The target is a helix-hairpin-helix domain-containing protein from Psychrobacillus.

Target sequence: MEYEEDLVVFVEVKGAVTKPGVYELSEGDRVLNAIEMAGGYLVSSNSKHINHAERVKDEMVIYVPEEGEVVEETPLDSNSTQSSLVNINSADATALTTLPGIGAAKAEAIITHREQSGAFKEKQDLMKVSGIGQKTFEKLEPLISVK

Starting binder sequence: SSGSSEENEALLEAIDDEIVAMLLKIDKAGADSMVLPSGIEVTRAELKKLIKIVQDAIDDPNAGPEDVKEKVKAEGNKAMEEAANLAIDAVLNS

Backbone model:
């Protein structure tokens, strides 16, 4: 065997856990295992939105919110560094229509595009959607994310 | 009243959205065209050309909905003209 060790991944556990930190796990371990290594949830934690069965990946971040902390139930990812931005790959039509120059039809067109042609890789890829031109994109750029 | 480029831009963006809605109806039907309320058939290609005219107007700080009407009428395409008028009327009607 070329390898005598299990494949190792590093997972950061943040928030309302007993011991926040970076933990060494094996490929094939699950989010539950990372939480257990962090000493489990605090009594103040809200683990309702955490998928305990998800397999861990190298460089994965698990954020455990506190009870009463607002966590978005929609596609907006709460572990993003820019949670106030609209994620064009995950936002629903309601969130997209909050953007300037984006009405109901353009919001639907954005969703259709990402479902049919794949996720936007760059913000500029929005201009591939019918009805989003240069001037509209310039207004959108500071308000959106692609993560 | 209109008098600022910001008001015209907002109107043009709304008009553009109405035209994109027509394009989406064609796509959802699996078709290449749709029939307008006037009975005139408009194609996907005609709607895309209309979108370009509206987008060019959005890029022009001096352009408004009337400039789109004039440009579309100059194209000489009845289906494009009817689609543009439908979209403009939808936005400008209270």
């Amino acid at each position: 065997m070329e390898y005598e060790e299990d494949l190792v991944v590093f997972v950061e556990v943040k928030g309302a856990v007993t011991k926040p930190g970076v933990y060494e796990l094996s490929e094939g371990d699950r989010v539950l295992n990372a939480i257990e290594m962090a000493g489990g949830y605090l009594v103040s934690s809200n683990s309702k939105h955490i998928n305990h069965a998800e397999r861990v990946k190298d460089e994965m971040v698990i954020y455990v919110p506190e009870e009463g902390e607002v966590v978005e139930e929609t596609p907006l990812d709460s572990n993003s560094t820019q949670s106030s931005l609209v994620n064009i790959n995950s936002a629903d039509a309601t969130a997209l229509t909050t953007l300037p120059g984006i009405g109901a039809a353009k919001a639907e067109a954005i969703i259709t595009h990402r479902e049919q042609s794949g996720a936007f890789k760059e913000k500029q890829d929005l201009m591939k959607v019918s009805g989003i031109g240069q001037k509209t994109f310039e207004k959108l750029e500071p308000l959106i994310s692609v993560k | 009243s209109s008098g600022s480029s910001e008001e015209n831009e907002a109107l043009l963006e709304a008009i553009d959205d109405e035209i994109v809605a027509m394009l989406l109806k064609i796509d959802k039907a699996g078709a290449d065209s749709m029939v307008l309320p006037s009975g005139i058939e408009v194609t996907r290609a005609e709607l895309k050309k209309l979108i370009k005219i509206v987008q060019d107007a959005i890029d022009d700080p001096n352009a408004g909905p009337e400039d789109v009407k004039e440009k579309v009428k100059a194209e000489g395409n009845k289906a494009m003209e009817e689609a543009a008028n439908l979209a403009i009327d939808a936005v400008l009607n209270s």

All structures and binding outcomes here are computed predictions, and none comes from an experiment.

## Round 1: L24D+A31E

In the starting design, which is the first template, L24 on helix 1 rests against target A105, E108 and A109, while loop residue A31 has no lasting contact. The way I see it, L24D+A31E is a large predicted loss for binding. The variant cannot be placed reliably on the target. Aspartate probably suits neither the alanines nor the negative charge of E108, though A31E may share the blame.

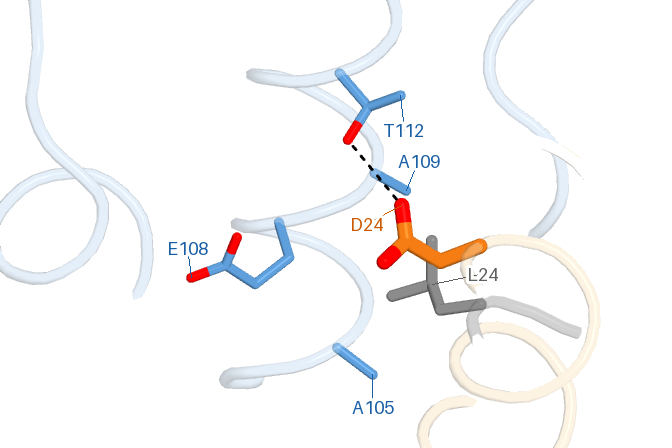
L24D beside target A105, E108, A109 and T112, with the old side chain gray, the new one orange and target residues blue. Dashes in these pictures mark polar contacts in a single prediction; the text follows the consensus of the predictions, so the two can differ.

## Round 2: I51Y

I51, on binder helix 2, only grazes target S130 and G131. There is reason to expect that I51Y makes binding much weaker. No dependable binding arrangement emerges, perhaps because the tyrosine ring needs more room than this target loop allows.

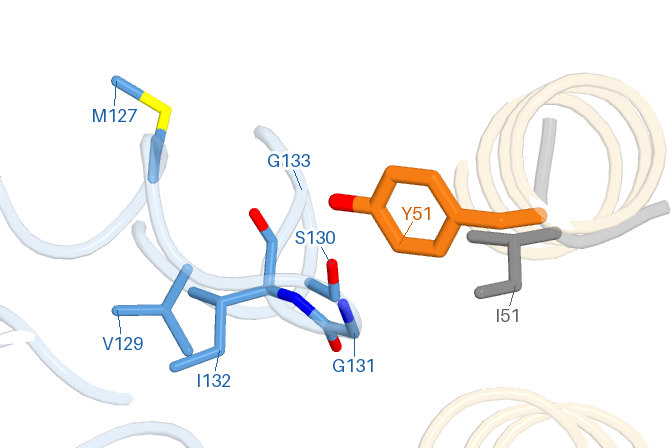
I51Y with target M127 and V129 through G133.

## Round 3: D16T

D16, on binder helix 1, lies against target K106 and G131 and forms a salt bridge with the lysine. D16T may render the binder far more potent than the template, according to the prediction, and it is carried forward. Threonine touches both residues without the salt bridge, and binder Q55 loses its hydrogen bond to the backbone of target G133. The contacts alone do not explain the gain, but a small neutral side chain may be cheaper to bury here than a carboxylate.

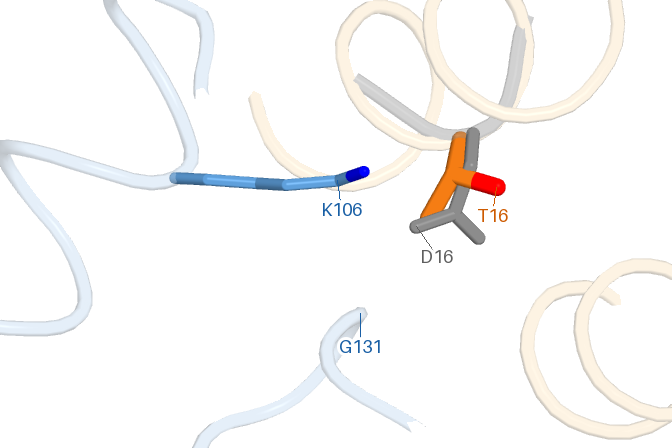
D16T with target K106 and G131.

## Round 4: E9R+V20I

On binder helix 1, E9 forms salt bridges with target K135 and K139, and V20 nestles against target A105 and K106. When E9R+V20I is modeled, the complex is greatly destabilized. The binder's position becomes uncertain. Arginine would face like charges and isoleucine may crowd its site, but the two effects cannot be separated.

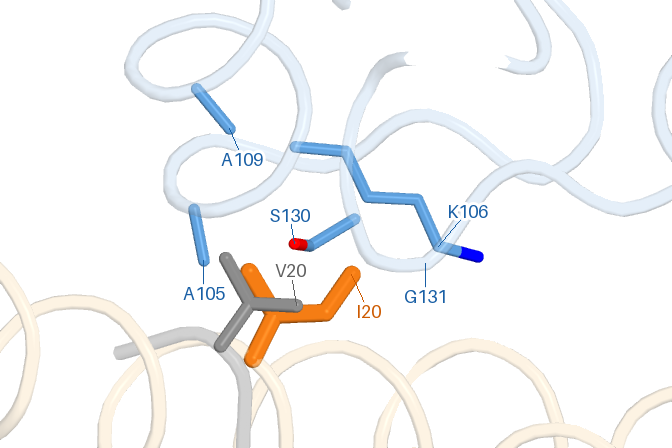
V20I with target A105, K106, A109, S130 and G131.

## Round 5: L23F

L23, on binder helix 1, just brushes target S130. The L23F variant is predicted to engage the target less strongly than the template does. Phenylalanine makes the same marginal contact, so the cause is unclear, though a larger nonpolar group has little to offer a serine hydroxyl.

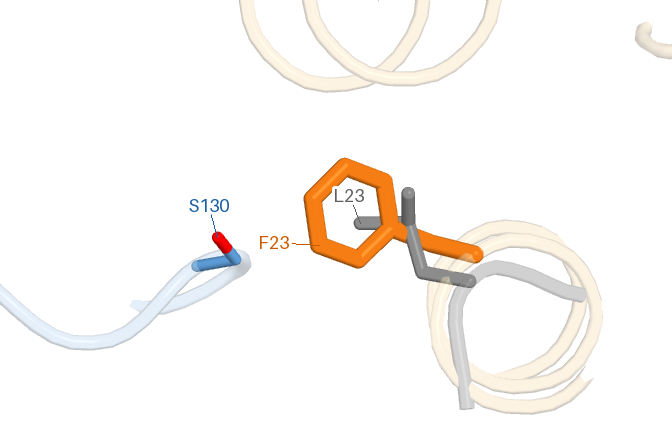
L23F with target S130.

## Round 6: L24T+D59F

In this template, L24 touches target A105 and E108, and D59 on helix 2 hydrogen-bonds to the backbone of target K135. As I read the prediction, L24T+D59F is a major loss for binding. The variant finds no reliable placement. Threonine offers less nonpolar reach than leucine, and phenylalanine cannot make the aspartate's hydrogen bond, so either could be responsible.

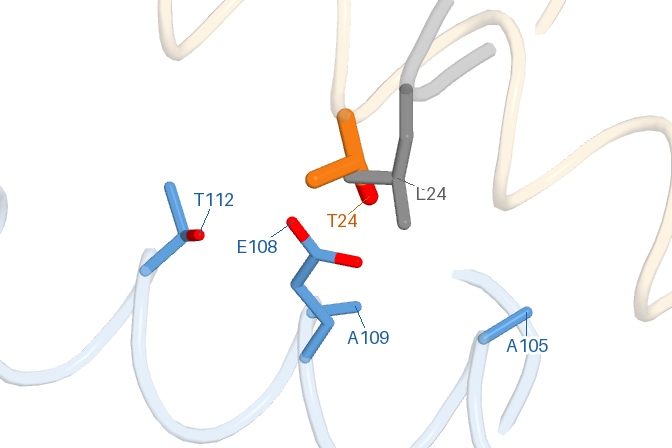
L24T with target A105, E108, A109 and T112.

## Round 7: E9N+D59A

Both old binder residues meet target K135, E9 through a salt bridge and D59 through a backbone hydrogen bond, and E9 also pairs with target K139. E9N+D59A can be expected to make binding much weaker. No trustworthy complex results. Removing both acids probably leaves these lysines poorly complemented, although neither change is tested alone.

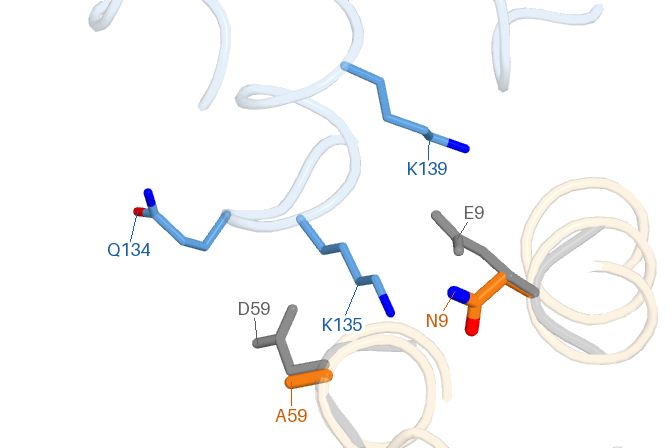
E9N+D59A laid onto the earlier design's pose, with target Q134, K135 and K139.

## Round 8: V20F

Binder V20 sits against target A105 and K106, and this time it changes alone. V20F may make the binder far less potent than the template in the model. The binding arrangement is left unresolved, which suggests that an aromatic ring cannot fit where valine does.

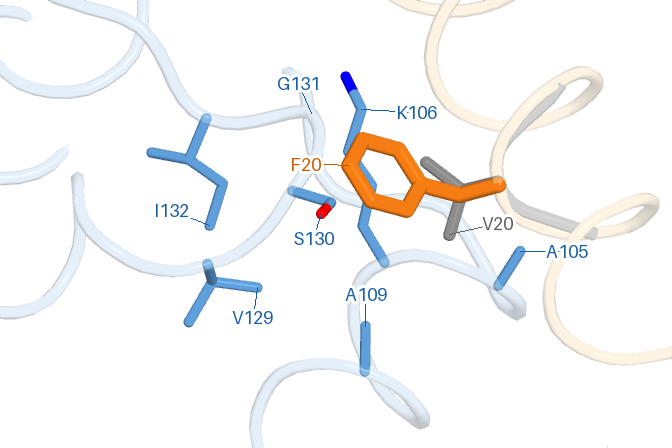
V20F laid onto the earlier design's pose, with target A105, K106, A109 and V129 through I132.

## Round 9: V20L

V20L is a more conservative change at the same contact with target A105 and K106. When it is modeled, the complex is strongly destabilized. Leucine keeps both contacts, and binder D17 gains a salt bridge with K106. However, D17 loses its hydrogen bond to the backbone of target G103, and binder E13 no longer rests against target G101 and T136. Even a little extra bulk seems to disturb the seating of helix 1, consistent with the isoleucine and phenylalanine variants.

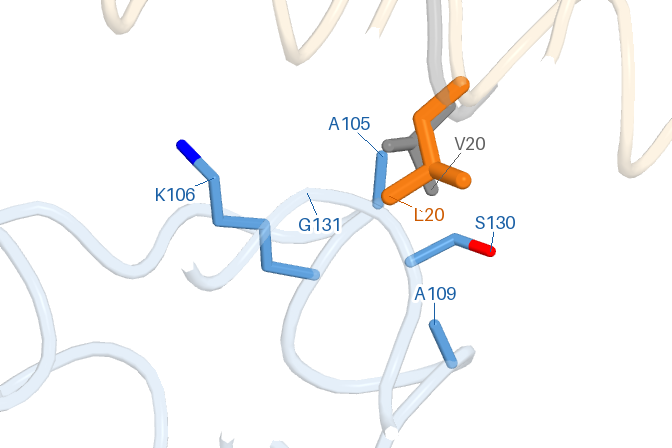
V20L with target A105, K106, A109, S130 and G131.

## Round 10: K48E

K48, on binder helix 2, has only a glancing contact with target S130. The K48E variant is predicted to engage the target more strongly than the template does, and it becomes the new template. Glutamate hydrogen-bonds to S130, and binder D17 now also leans on target K106. The carboxylate probably gives the serine hydroxyl a good acceptor, and its charge may suit this lysine-rich face.

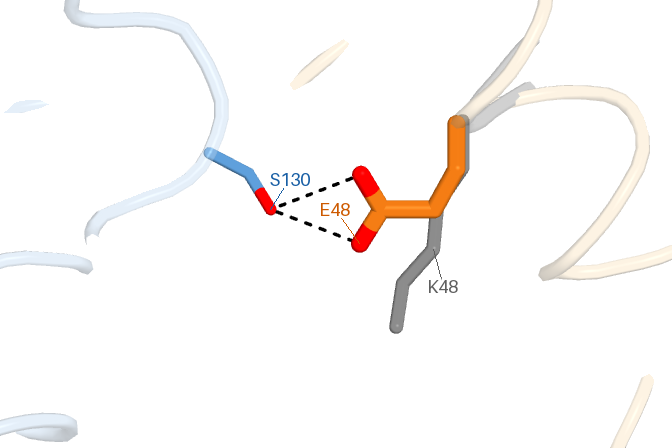
K48E with target S130.

## Round 11: T16S

Binder T16 lies against target K106 and G131. To my eye, T16S is a non-event for predicted binding, so threonine stays. Serine trades those contacts for a hydrogen bond to K106, and binder D59 regains a hydrogen bond to the backbone of target K135. Threonine's methyl appears dispensable, which fits a preference for a small, neutral, polar residue.

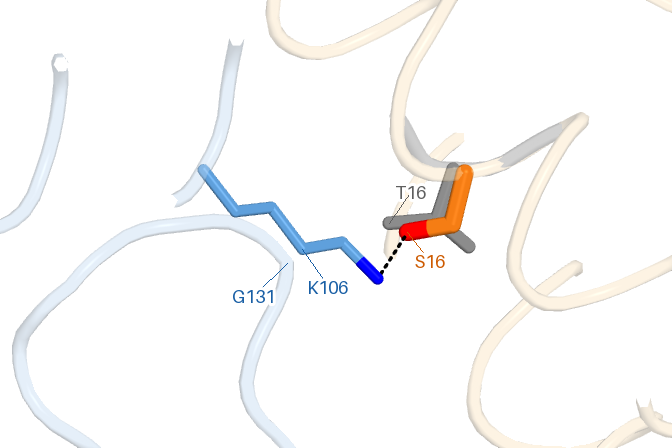
T16S with target K106 and G131.

## Round 12: L24K

Binder L24 covers target A105, E108 and A109. There is reason to expect that L24K weakens binding severely. Although lysine could in principle pair with E108, the variant has no dependable position on the target. This single change, together with the aspartate and threonine variants, suggests that the patch needs nonpolar cover.

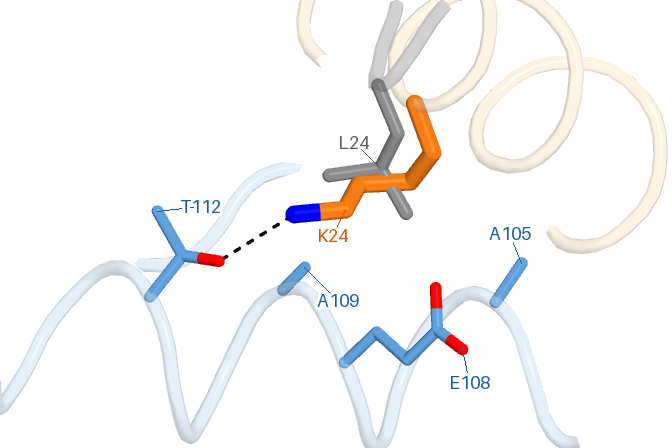
L24K with target A105, E108, A109 and T112.

## Round 13: S5A+A14G

Neither S5 nor A14, both on binder helix 1, holds a persistent contact with the target. S5A+A14G may leave the binder about as potent as the template in the prediction, and it is not kept. The new residues also stay clear of the target, which likely explains the indifference. Binder T16 exchanges its close fit against target K106 and G131 for a hydrogen bond to K106.

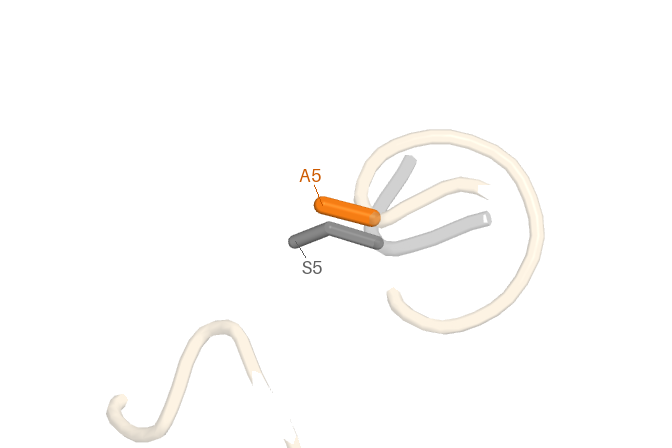
S5A, with no target residue close enough to draw.

## Round 14: E13S

E13, on binder helix 1, forms salt bridges with target K106 and K139, hydrogen-bonds to target T136, and rests against T136 and G101. It also has a backbone hydrogen bond with K106. When E13S is modeled, the complex is destabilized. Serine hydrogen-bonds to K106 and the G101 backbone, but the salt bridges and T136 contacts disappear, while binder T16 shifts as in the previous round. Glutamate's length and charge probably let it link target residues that serine cannot span.

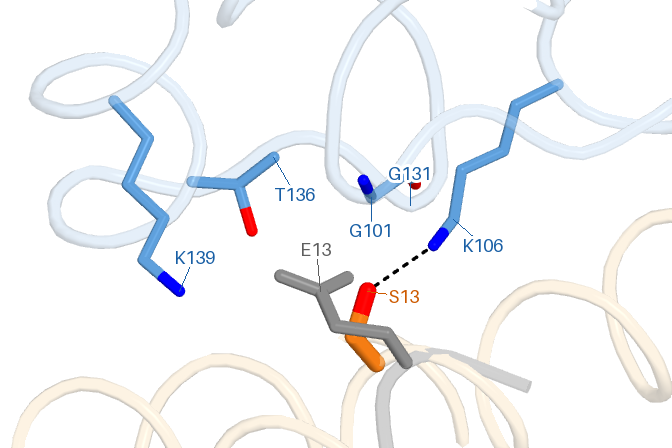
E13S with target G101, K106, G131, T136 and K139.

## Round 15: L23E+I40R

Binder L23 skims target S130, and I40, on strand 2, has no regular target contact. The L23E+I40R variant is predicted to engage the target more strongly than the template does, and both changes are carried forward. E23 hydrogen-bonds to S130, while R40 stays out of contact. Binder V20 now touches S130 too, and T16 again swaps its contacts for a hydrogen bond to target K106. A polar partner for S130 is a plausible explanation, compatible with the L23F result, but neither change is isolated.

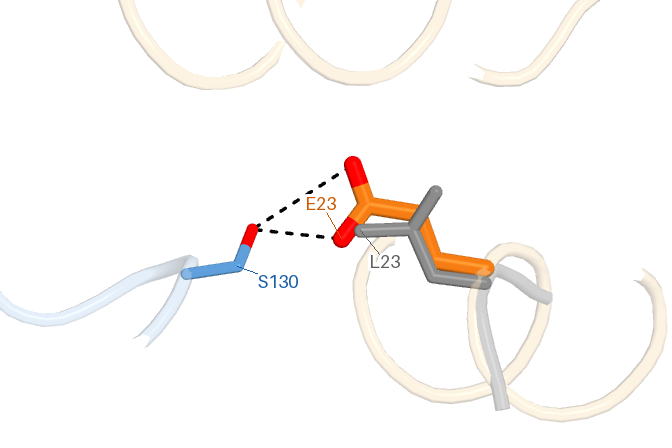
L23E with target S130.

## Round 16: G64S

G64 lies in a binder loop without sustained target contact. The way I see it, G64S makes no real difference to predicted binding, and the template stands. Serine makes no lasting contact either, so the position probably has little bearing on the interface.

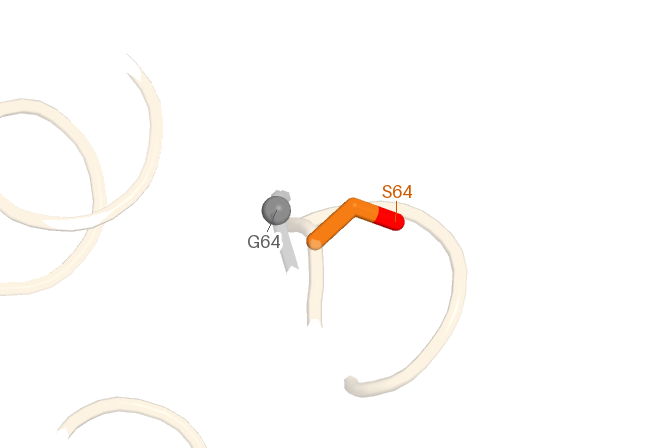
G64S, with no target residue near enough to draw.

## Round 17: Q55N

Q55, on binder helix 2, now only grazes target G131, I132 and G133. Q55N is expected to make binding neither stronger nor weaker, and it is not adopted. Asparagine grazes the same residues, so shortening this loosely engaged amide apparently costs little.

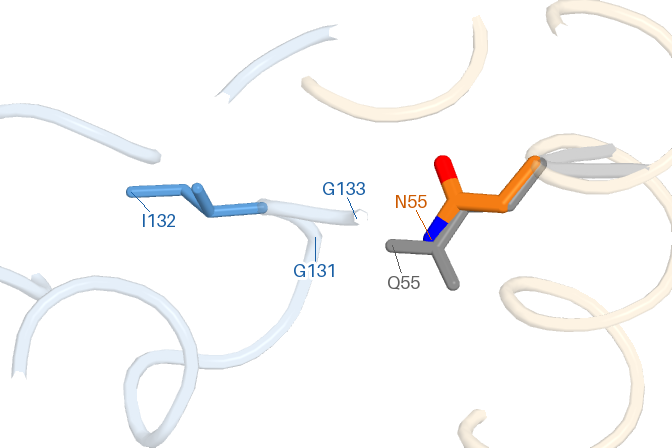
Q55N with target G131, I132 and G133, the old binder laid onto the new pose.

## What this target wants

The best design is the round 15 template, D16T+L23E+I40R+K48E. It is predicted to bind far better than the starting design, and its interface is modeled with confidence.

Final binder sequence: SSGSSEENEALLEAITDEIVAMELKIDKAGADSMVLPSGREVTRAELEKLIKIVQDAIDDPNAGPEDVKEKVKAEGNKAMEEAANLAIDAVLNS

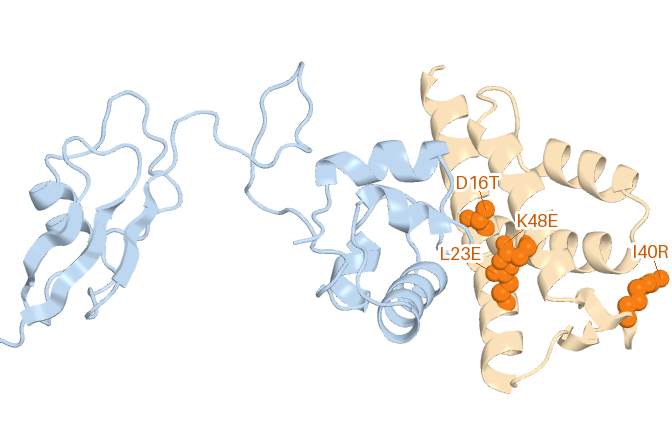
The final complex, with the target pale blue, the binder pale orange and side chains that differ from the start as orange spheres.

The predictions favor an interface carried mainly by binder helix 1, with acids facing the target's lysines. E13 pairs with target K106 and reaches G101 and T136, and E9 pairs with K135 and K139, although E9 is only tested alongside other changes. Position 16 does best with a small neutral hydroxyl, threonine or serine, even though aspartate can form a salt bridge.

The nonpolar contacts around target A105 appear demanding, favoring valine at binder position 20 and leucine at 24. Target S130 appears to welcome hydrogen-bond acceptors, with direct support for binder E48 and less certain support for E23.

Other binder contacts persist but are untested: D17 bonds to the backbone of target G103, A105 and K106, K28 pairs with target E108, and I58 rests on target K135. The changes tried at binder positions 5, 14, 55 and 64 matter little.

The predictions argue against enlarging V20, putting polar or charged residues at 24, shortening E13 to serine, removing the acids at 9 and 59 together, or placing aromatic rings at 23 or 51 beside the target's S130 loop.